Client: What chemical problem does this site on the Mu-like prophage I protein from Fibrobacter pose?

Consultant: A binder has to satisfy the backbone hydrogen bonds of an exposed strand edge, cover the nonpolar side chains beside it, and accommodate both acidic and basic groups around the rim.

Client: Here is the target, possibly one domain of the protein: MIVTNKTRHAVVYGKTVLLPGSNVVDYFDASKYPLLADMKEAGTLEVVEKATEKDIVAAINSANTQKVVDKLADKAKSGSVKAAADARKKMLDDFDAELAKAGKAKE

And here is the starting minibinder, 87 residues long: GKLPIEENGITVEKVKSESDLAPADGDYEYIIFADYDGESYQLRVPRKKRRIAIRTLRRLIRENKNDPELVEILKKALKLIEERFPQ

Predicted starting complex, target first:
């Protein structure tokens, strides 16, 4: 399943870590974790149990790590998913390069 | 240790709902733990002076050995910080 963390905070439950952006996870149980239920109701966590190709492309566009992009691309082997994954990986590489330059500019 | 904790920019506090969560902040990383019997925690770590933050987390872990739940939260936070911002 896909869980998208719309916050800027890492969210931890059990052994699962939801980094900001989209995540591929095996388990999400809002009934066990009241805060997760509250975040889902507020729209800060979005859950897709059975992802379509459109859902996979949307999740790729919200993925913040190369690892998550790769996991999403493995869910559907289509031209549109591959194109989205390639574009997102390039964008993430460019962001990492910009952060490296900004870090060097600071004291 | 007693909650809340505040040391060297690090905080650990209990939270009950989504409205208690800190807003987006470029100077800090926040980690939310929704772990045990409905108890939830928000931990804040400064993004700058990372070595001081790691040292502080390790000291807090040593100082709070008699509170296994707090130690677990601090260890998970330390692991996440080290993985996201390796040496």
């Amino acid at each position: 399943m896909i869980v998208t963390n719309k916050t800027r905070h890492a969210v931890v439950y059990g052994k699962t870590v939801l980094l900001p952006g989209s995540n591929v996870v095996d388990y999400f149980d809002a009934s066990k974790y009241p805060l997760l239920a509250d975040m889902k109701e507020a729209g800060t966590l979005e859950v897709v149990e059975k992802a379509t190709e459109k859902d996979i492309v949307a999740a790729i566009n919200s993925a913040n790590t190369q690892k998550v992009v790769d996991k999403l691309a493995d869910k559907a082997k289509s031209g549109s998913v591959k194109a989205a994954a390639d574009a997102r990986k390039k964008m993430l590489d460019d962001f990492d390069a910009e952060l490296a330059k900004a870090g060097k500019a600071k004291e | 240790g007693k909650l809340p904790i505040e040391e060297n920019g690090i905080t650990v506090e209990k939270v009950k709902s989504e409205s208690d969560l800190a807003p987006a902040d470029g100077d800090y990383e926040y980690i939310i733990f929704a772990d045990y019997d409905g108890e939830s925690y928000q931990l804040r770590v400064p993004r700058k002076k990372r070595r001081i933050a790691i040292r502080t987390l390790r000291r807090l872990i040593r100082e709070n050995k008699n509170d296994p739940e707090l130690v677990e939260i601090l260890k998970k936070a330390l692991k996440l910080i080290e993985e996201r911002f390796p040496q």

How do they meet?

Consultant: The binder's third strand pairs with that edge, with backbone hydrogen bonds from Y30, I32 and A34 to target A10 and V12. Binder loops reach the neighbouring helical surface. All structures and outcomes here are computed rather than measured, with binding changes expressing how a structure prediction model rates each variant's interface. Each step modifies the parent, the best design so far.

Client: Take the loop replacements E18G+A34I. Binder E18 lies against target D38, M39 and A42, and A34 against target Y33 and L36. What happens?

Consultant: Predicted binding is greatly reduced, and the binder has no reliable placement. Glycine may loosen the loop, or isoleucine may crowd a space suited to alanine.

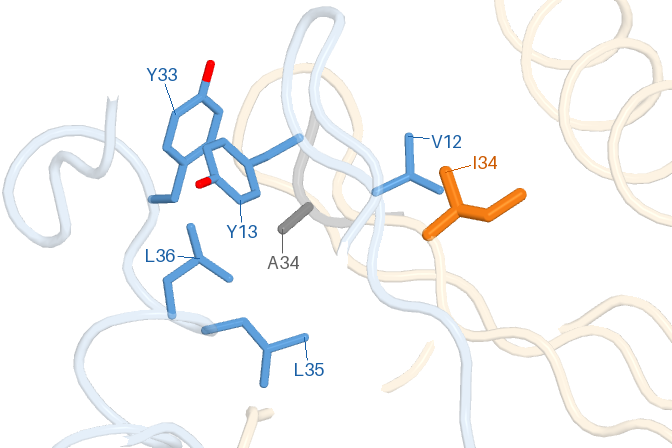
A34I overlaid on the parent's pose near target V12, Y33 and L36, with the old side chain gray, the new one orange and target residues blue. Each close-up shows one of several predicted models, with close polar atoms joined by dashes; the description keeps to bonds found in a majority of the models.

Client: What about A34W+D35W? Binder A34 bonds to the backbone of target V12, while D35 only grazes target Y33.

Consultant: This variant is less likely to bind, by the model. W34 touches target V12 and W35 meets target Y33, but the binder shifts and position 34 loses its backbone bond. The added bulk probably disturbs the strand pairing.

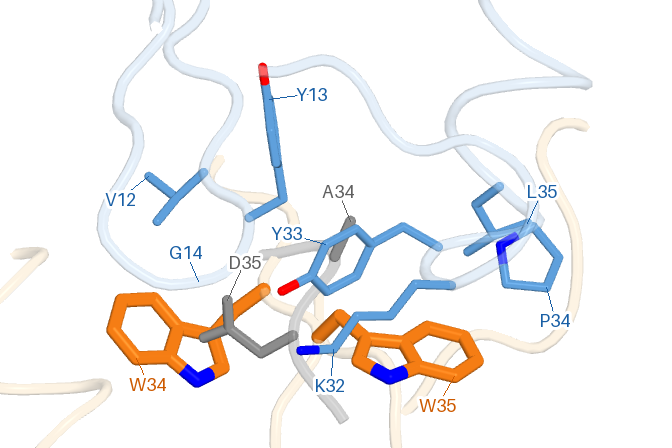
A34W+D35W beside target V12, Y13 and Y33.

Client: And Y30L+I31G, in the pairing strand? Binder Y30 rests on target H9, and I31 on target A10.

Consultant: The pair is predicted to weaken binding sharply, leaving no trustworthy pose. Glycine removes the side chain covering target A10 and forms strands poorly, a plausible cause, though Y30L may contribute.

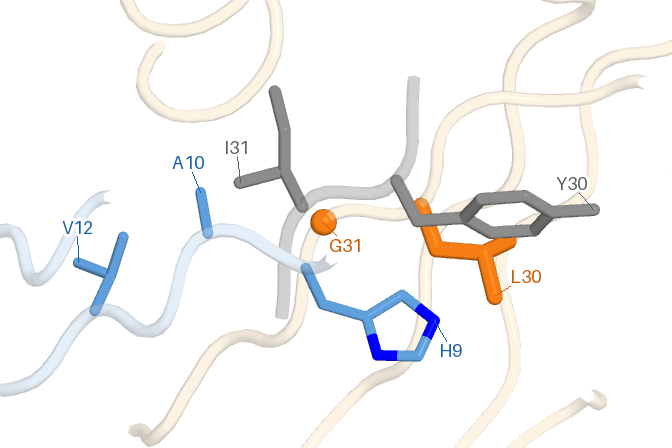
Y30L+I31G with target H9, A10 and V12.

Client: E18K+I31F reverses the binder's charge beside target D38 and enlarges the residue on target A10. How does it fare?

Consultant: It is far less likely to bind, by the model. With no dependable pose, the contacts cannot tell us whether charge or size matters more.

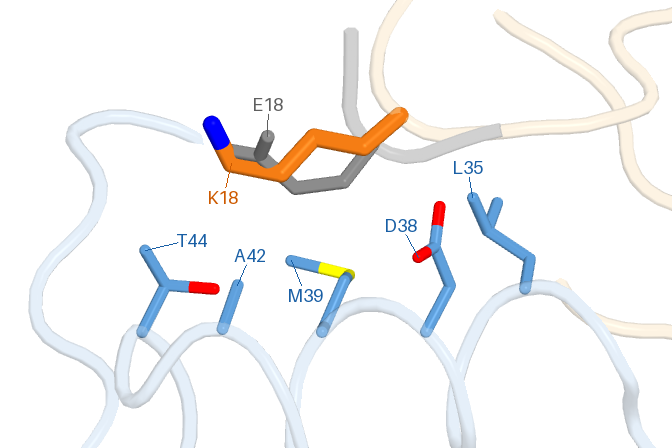
E18K with target D38, M39, A42 and T44.

Client: Consider I32L+F33W. In the binder's strand, I32 touches target H9 and V11, and F33 covers target V12.

Consultant: Predicted binding is reduced. L32 keeps the backbone bonds but trades target V11 for L35 and M39, while W33 stays on target V12. Binder A22 loses its hydrogen bond to target H9. Leucine lacks the beta branching that favors strands, which may matter, as may tryptophan's bulk.

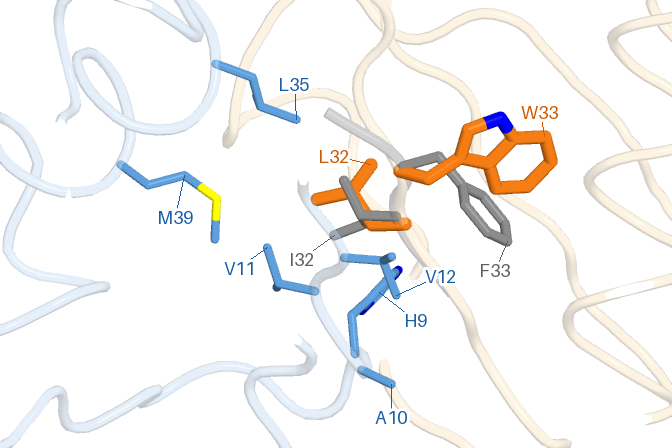
I32L+F33W among target H9, V11, V12, L35 and M39.

Client: What of I32V+E63K? It shortens that same strand residue and changes E63, which has no steady target contact from the binder's first helix.

Consultant: Predicted binding is improved, and this becomes the parent. V32 keeps the backbone bonds and touches target H9. Binder Y36 gains contact with target Y33, and binder Q42 hydrogen-bonds to target H9. A smaller, still beta-branched residue may let the strand settle, though an indirect effect of K63 is possible.

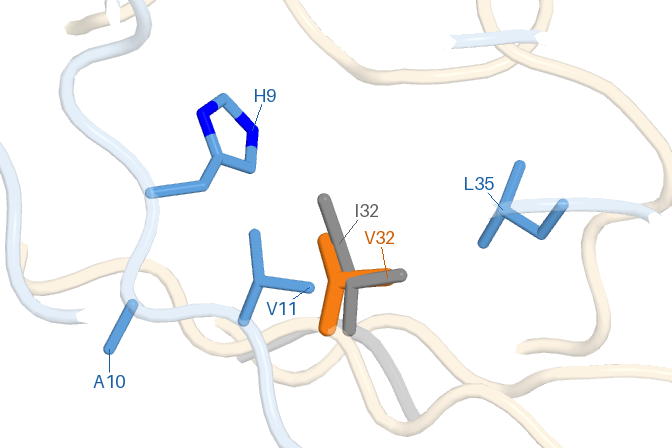
I32V near target H9, A10, V11 and L35.

Client: Next is D35N+Y36E. In this binder loop, D35 brushes target Y33 and P34, and Y36 leans on target K32 and Y33.

Consultant: This step is predicted to strengthen binding, and both replacements carry forward. E36 retains the tyrosine's partners and adds a salt bridge to target K32, while N35 remains marginal. The charge pairing is the likeliest explanation, although the replacements are not tested separately.

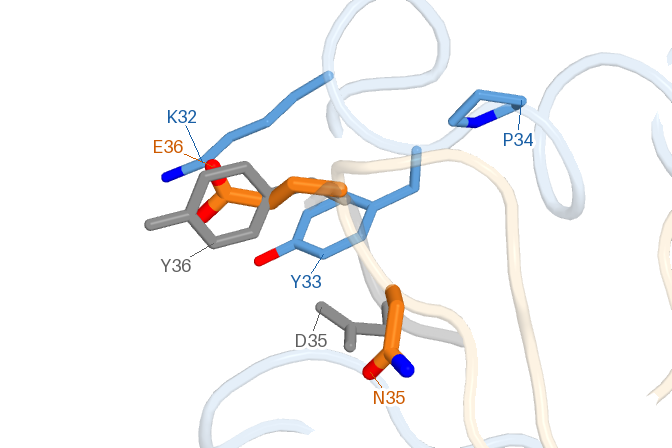
D35N+Y36E beside target K32, Y33 and P34.

Client: How about L21K+G38F, also in loops? Binder L21 sits against target M39, and G38 skims target P34.

Consultant: The result is less likely to bind, by the model. K21 finds no steady partner, F38 hardly reaches target P34, and binder A22 loses its bond to target H9. A nonpolar contact seems to be surrendered for little return.

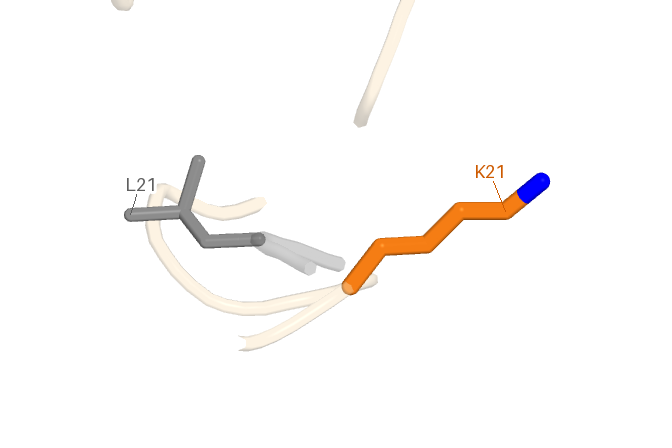
L21K with the parent overlaid on the new pose and no target residue close enough to draw.

Client: And E18I+F33L? Binder E18 still meets target D38, M39 and A42, with F33 on target V12.

Consultant: Predicted binding is reduced. I18 touches target M39, A42 and T44, and L33 stays on target V12, but binder I31 and V32 lose side-chain contact with target A10 and V11. The strand may fit less snugly.

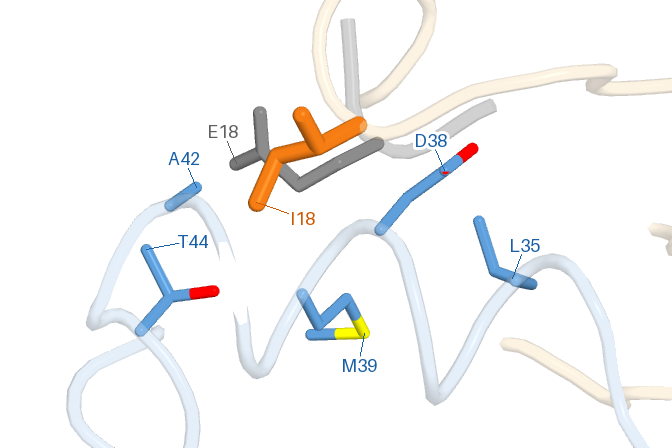
E18I near target D38, M39, A42 and T44.

Client: I31V+E36F alters the binder residue covering target A10 and the one paired with target K32. What follows?

Consultant: It is predicted to weaken binding greatly. V31 still touches target A10, and F36 lies against target K32 and Y33, but the salt bridge is gone. That loss probably matters, perhaps compounded by the shorter side chain at 31.

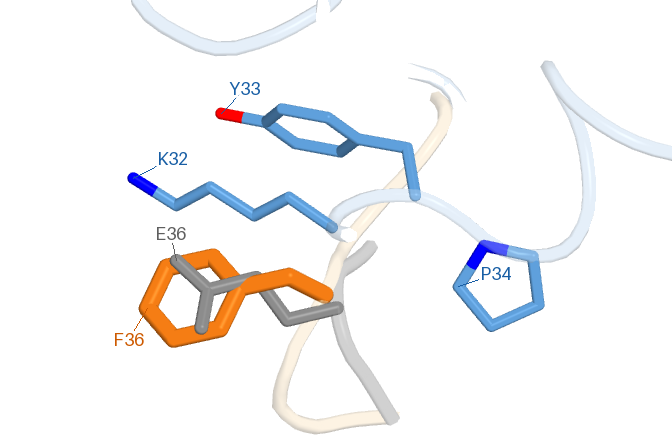
E36F beside target K32, Y33 and P34.

Client: What about Y30L+E36Y, where binder Y30 contacts target H9 and E36 contacts target K32 and Y33?

Consultant: By the model, it is less likely to bind. Both new residues keep those neighbours, but the salt bridge disappears, and binder L21, A22 and A24 lose contacts with target M39, H9 and R8. Either loss could account for it.

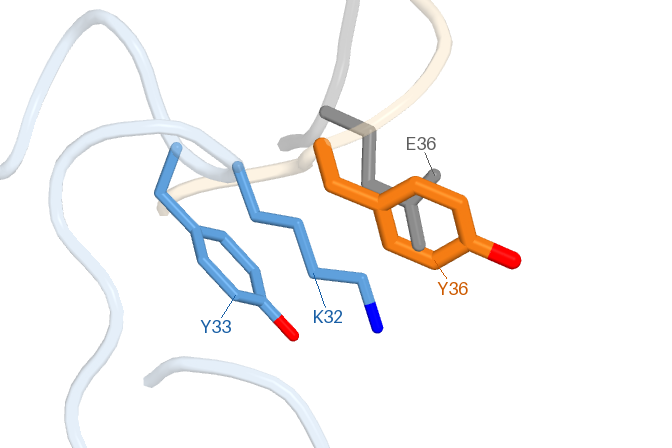
E36Y against target K32 and Y33.

Client: Consider E18Q+L80H. Binder E18 adjoins target D38, M39 and A42, while L80, in the second helix, touches target V17.

Consultant: Predicted binding is essentially unchanged, so the parent stays. Q18 hydrogen-bonds to target T44 and has a backbone hydrogen bond with target D38, while H80 only grazes target A10, V17 and L19. Both replacements may be tolerated, or their effects may cancel.

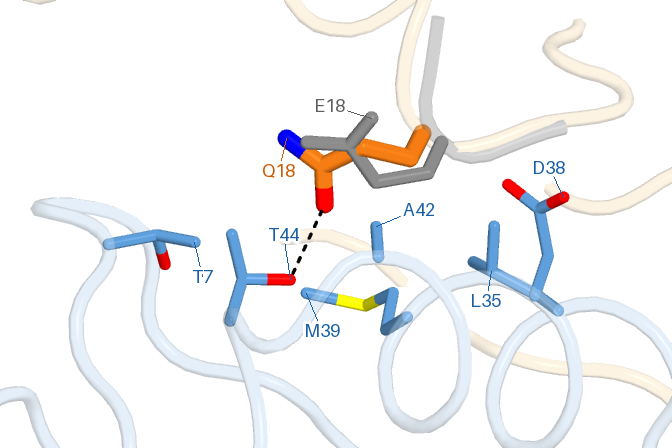
E18Q among target D38, M39 and T44.

Client: And E18K+E36Y, changing the binder's glutamates beside target D38 and K32?

Consultant: Predicted binding is greatly reduced. K18 contacts target M39, A42 and T44 and has a backbone hydrogen bond with target D38, but no salt bridge. Y36 forfeits the bridge to target K32. Since this fares worse than Y30L+E36Y, lysine probably adds its own cost, despite the nearby acid.

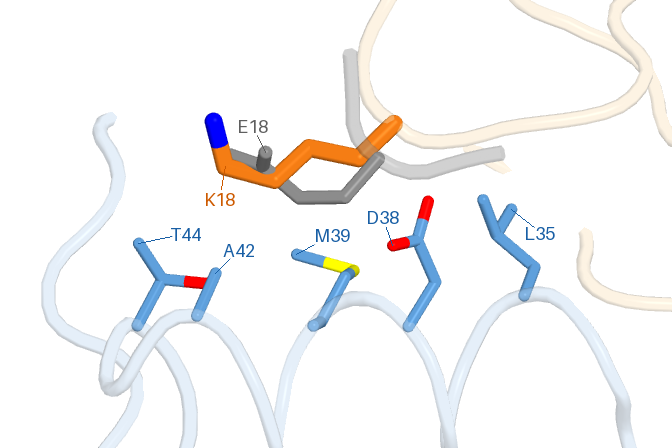
E18K near target D38, M39, A42 and T44.

Client: What does Y30Q+S40D do? Binder Y30 rests on target H9, and S40, in the fourth strand, now scarcely reaches target L35.

Consultant: This variant is more likely to bind, by the model, and becomes the parent. Q30 preserves the contact with target H9 and the backbone bond to target A10, and D40 sits against target L35. Binder E18 gains a hydrogen bond to target T44, and L21 moves from target M39 to H9. The loop may be better seated, but the contacts single out neither replacement.

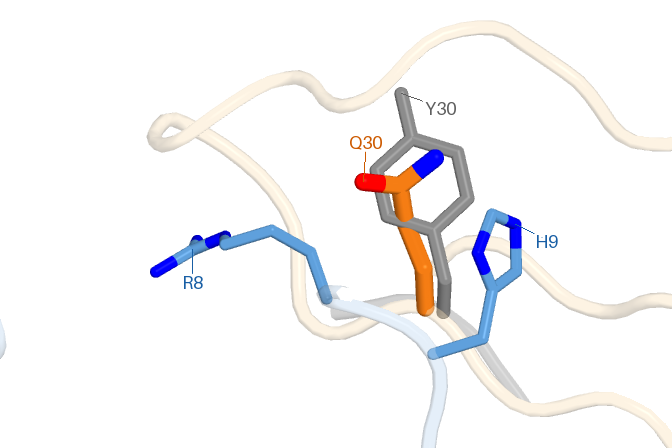
Y30Q beside target R8 and H9.

Client: How about I31V+F33W, at the binder positions covering target A10 and V12?

Consultant: The pair is predicted to weaken binding. Both contacts persist, but hydrogen bonds from binder E18 to target T44 and binder K76 to target G14 vanish, despite gains elsewhere. Resizing these strand residues may nudge the surrounding interface.

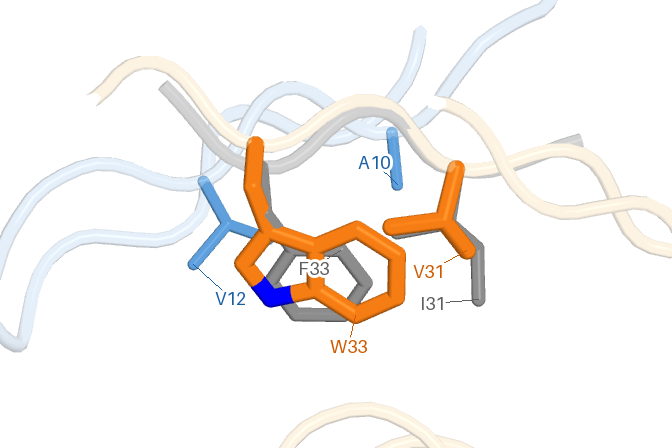
I31V+F33W over target A10 and V12.

Client: And E18Q+F85L? Binder E18 now touches target M39 and bonds to target T44, while loop residue F85 has no lasting target contact.

Consultant: Predicted binding is about the same, and the parent is kept. Q18 stays on target M39 and exchanges the bond to target T44 for a backbone hydrogen bond with target D38, possibly an even trade. L85 also lacks a steady partner.

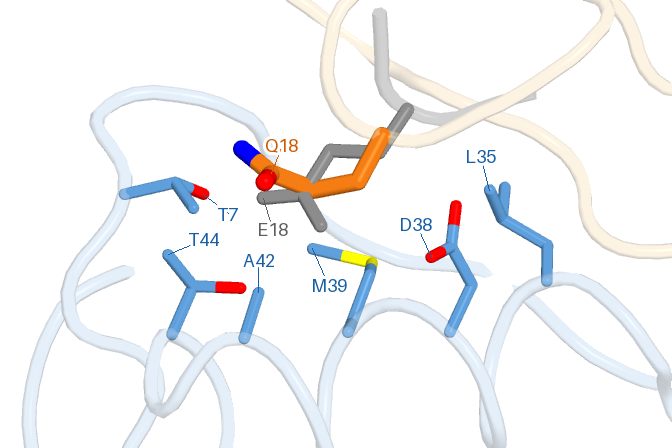
E18Q with target D38, M39 and T44.

Client: Which design is best overall?

Consultant: The one carrying Y30Q+I32V+D35N+Y36E+S40D+E63K. Its modelled interface is confident, and predicted binding is greatly improved over the start: GKLPIEENGITVEKVKSESDLAPADGDYEQIVFANEDGEDYQLRVPRKKRRIAIRTLRRLIRKNKNDPELVEILKKALKLIEERFPQ

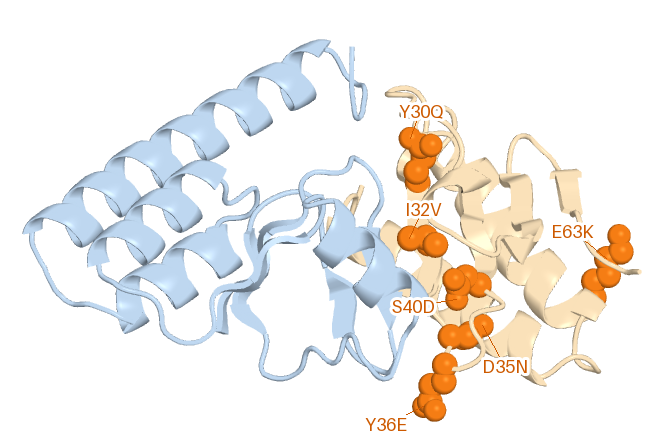
The final complex, with the target pale blue, the binder pale orange and side chains that differ from the start as orange spheres.

Client: So what does this target want from a binder?

Consultant: The predictions favor a strand whose positions 30, 32 and 34 bond to the backbone of target A10 and V12. On the binder, they favor glutamine at 30 against target H9, isoleucine at 31 over target A10, compact valine at 32, phenylalanine at 33 over target V12, and small alanine at 34. Around that strand, they favor glutamate at 36 for target K32, aspartate at 40 beside target L35, leucine at 21, and glutamate or glutamine at 18.

Because replacements come in pairs, each preference is an inference. With that caution, the predictions argue against glycine in the pairing strand, resizing 31 or 33, leucine at 30 or 32, bulk at 34, aromatics at 36, and lysine at 18 or 21.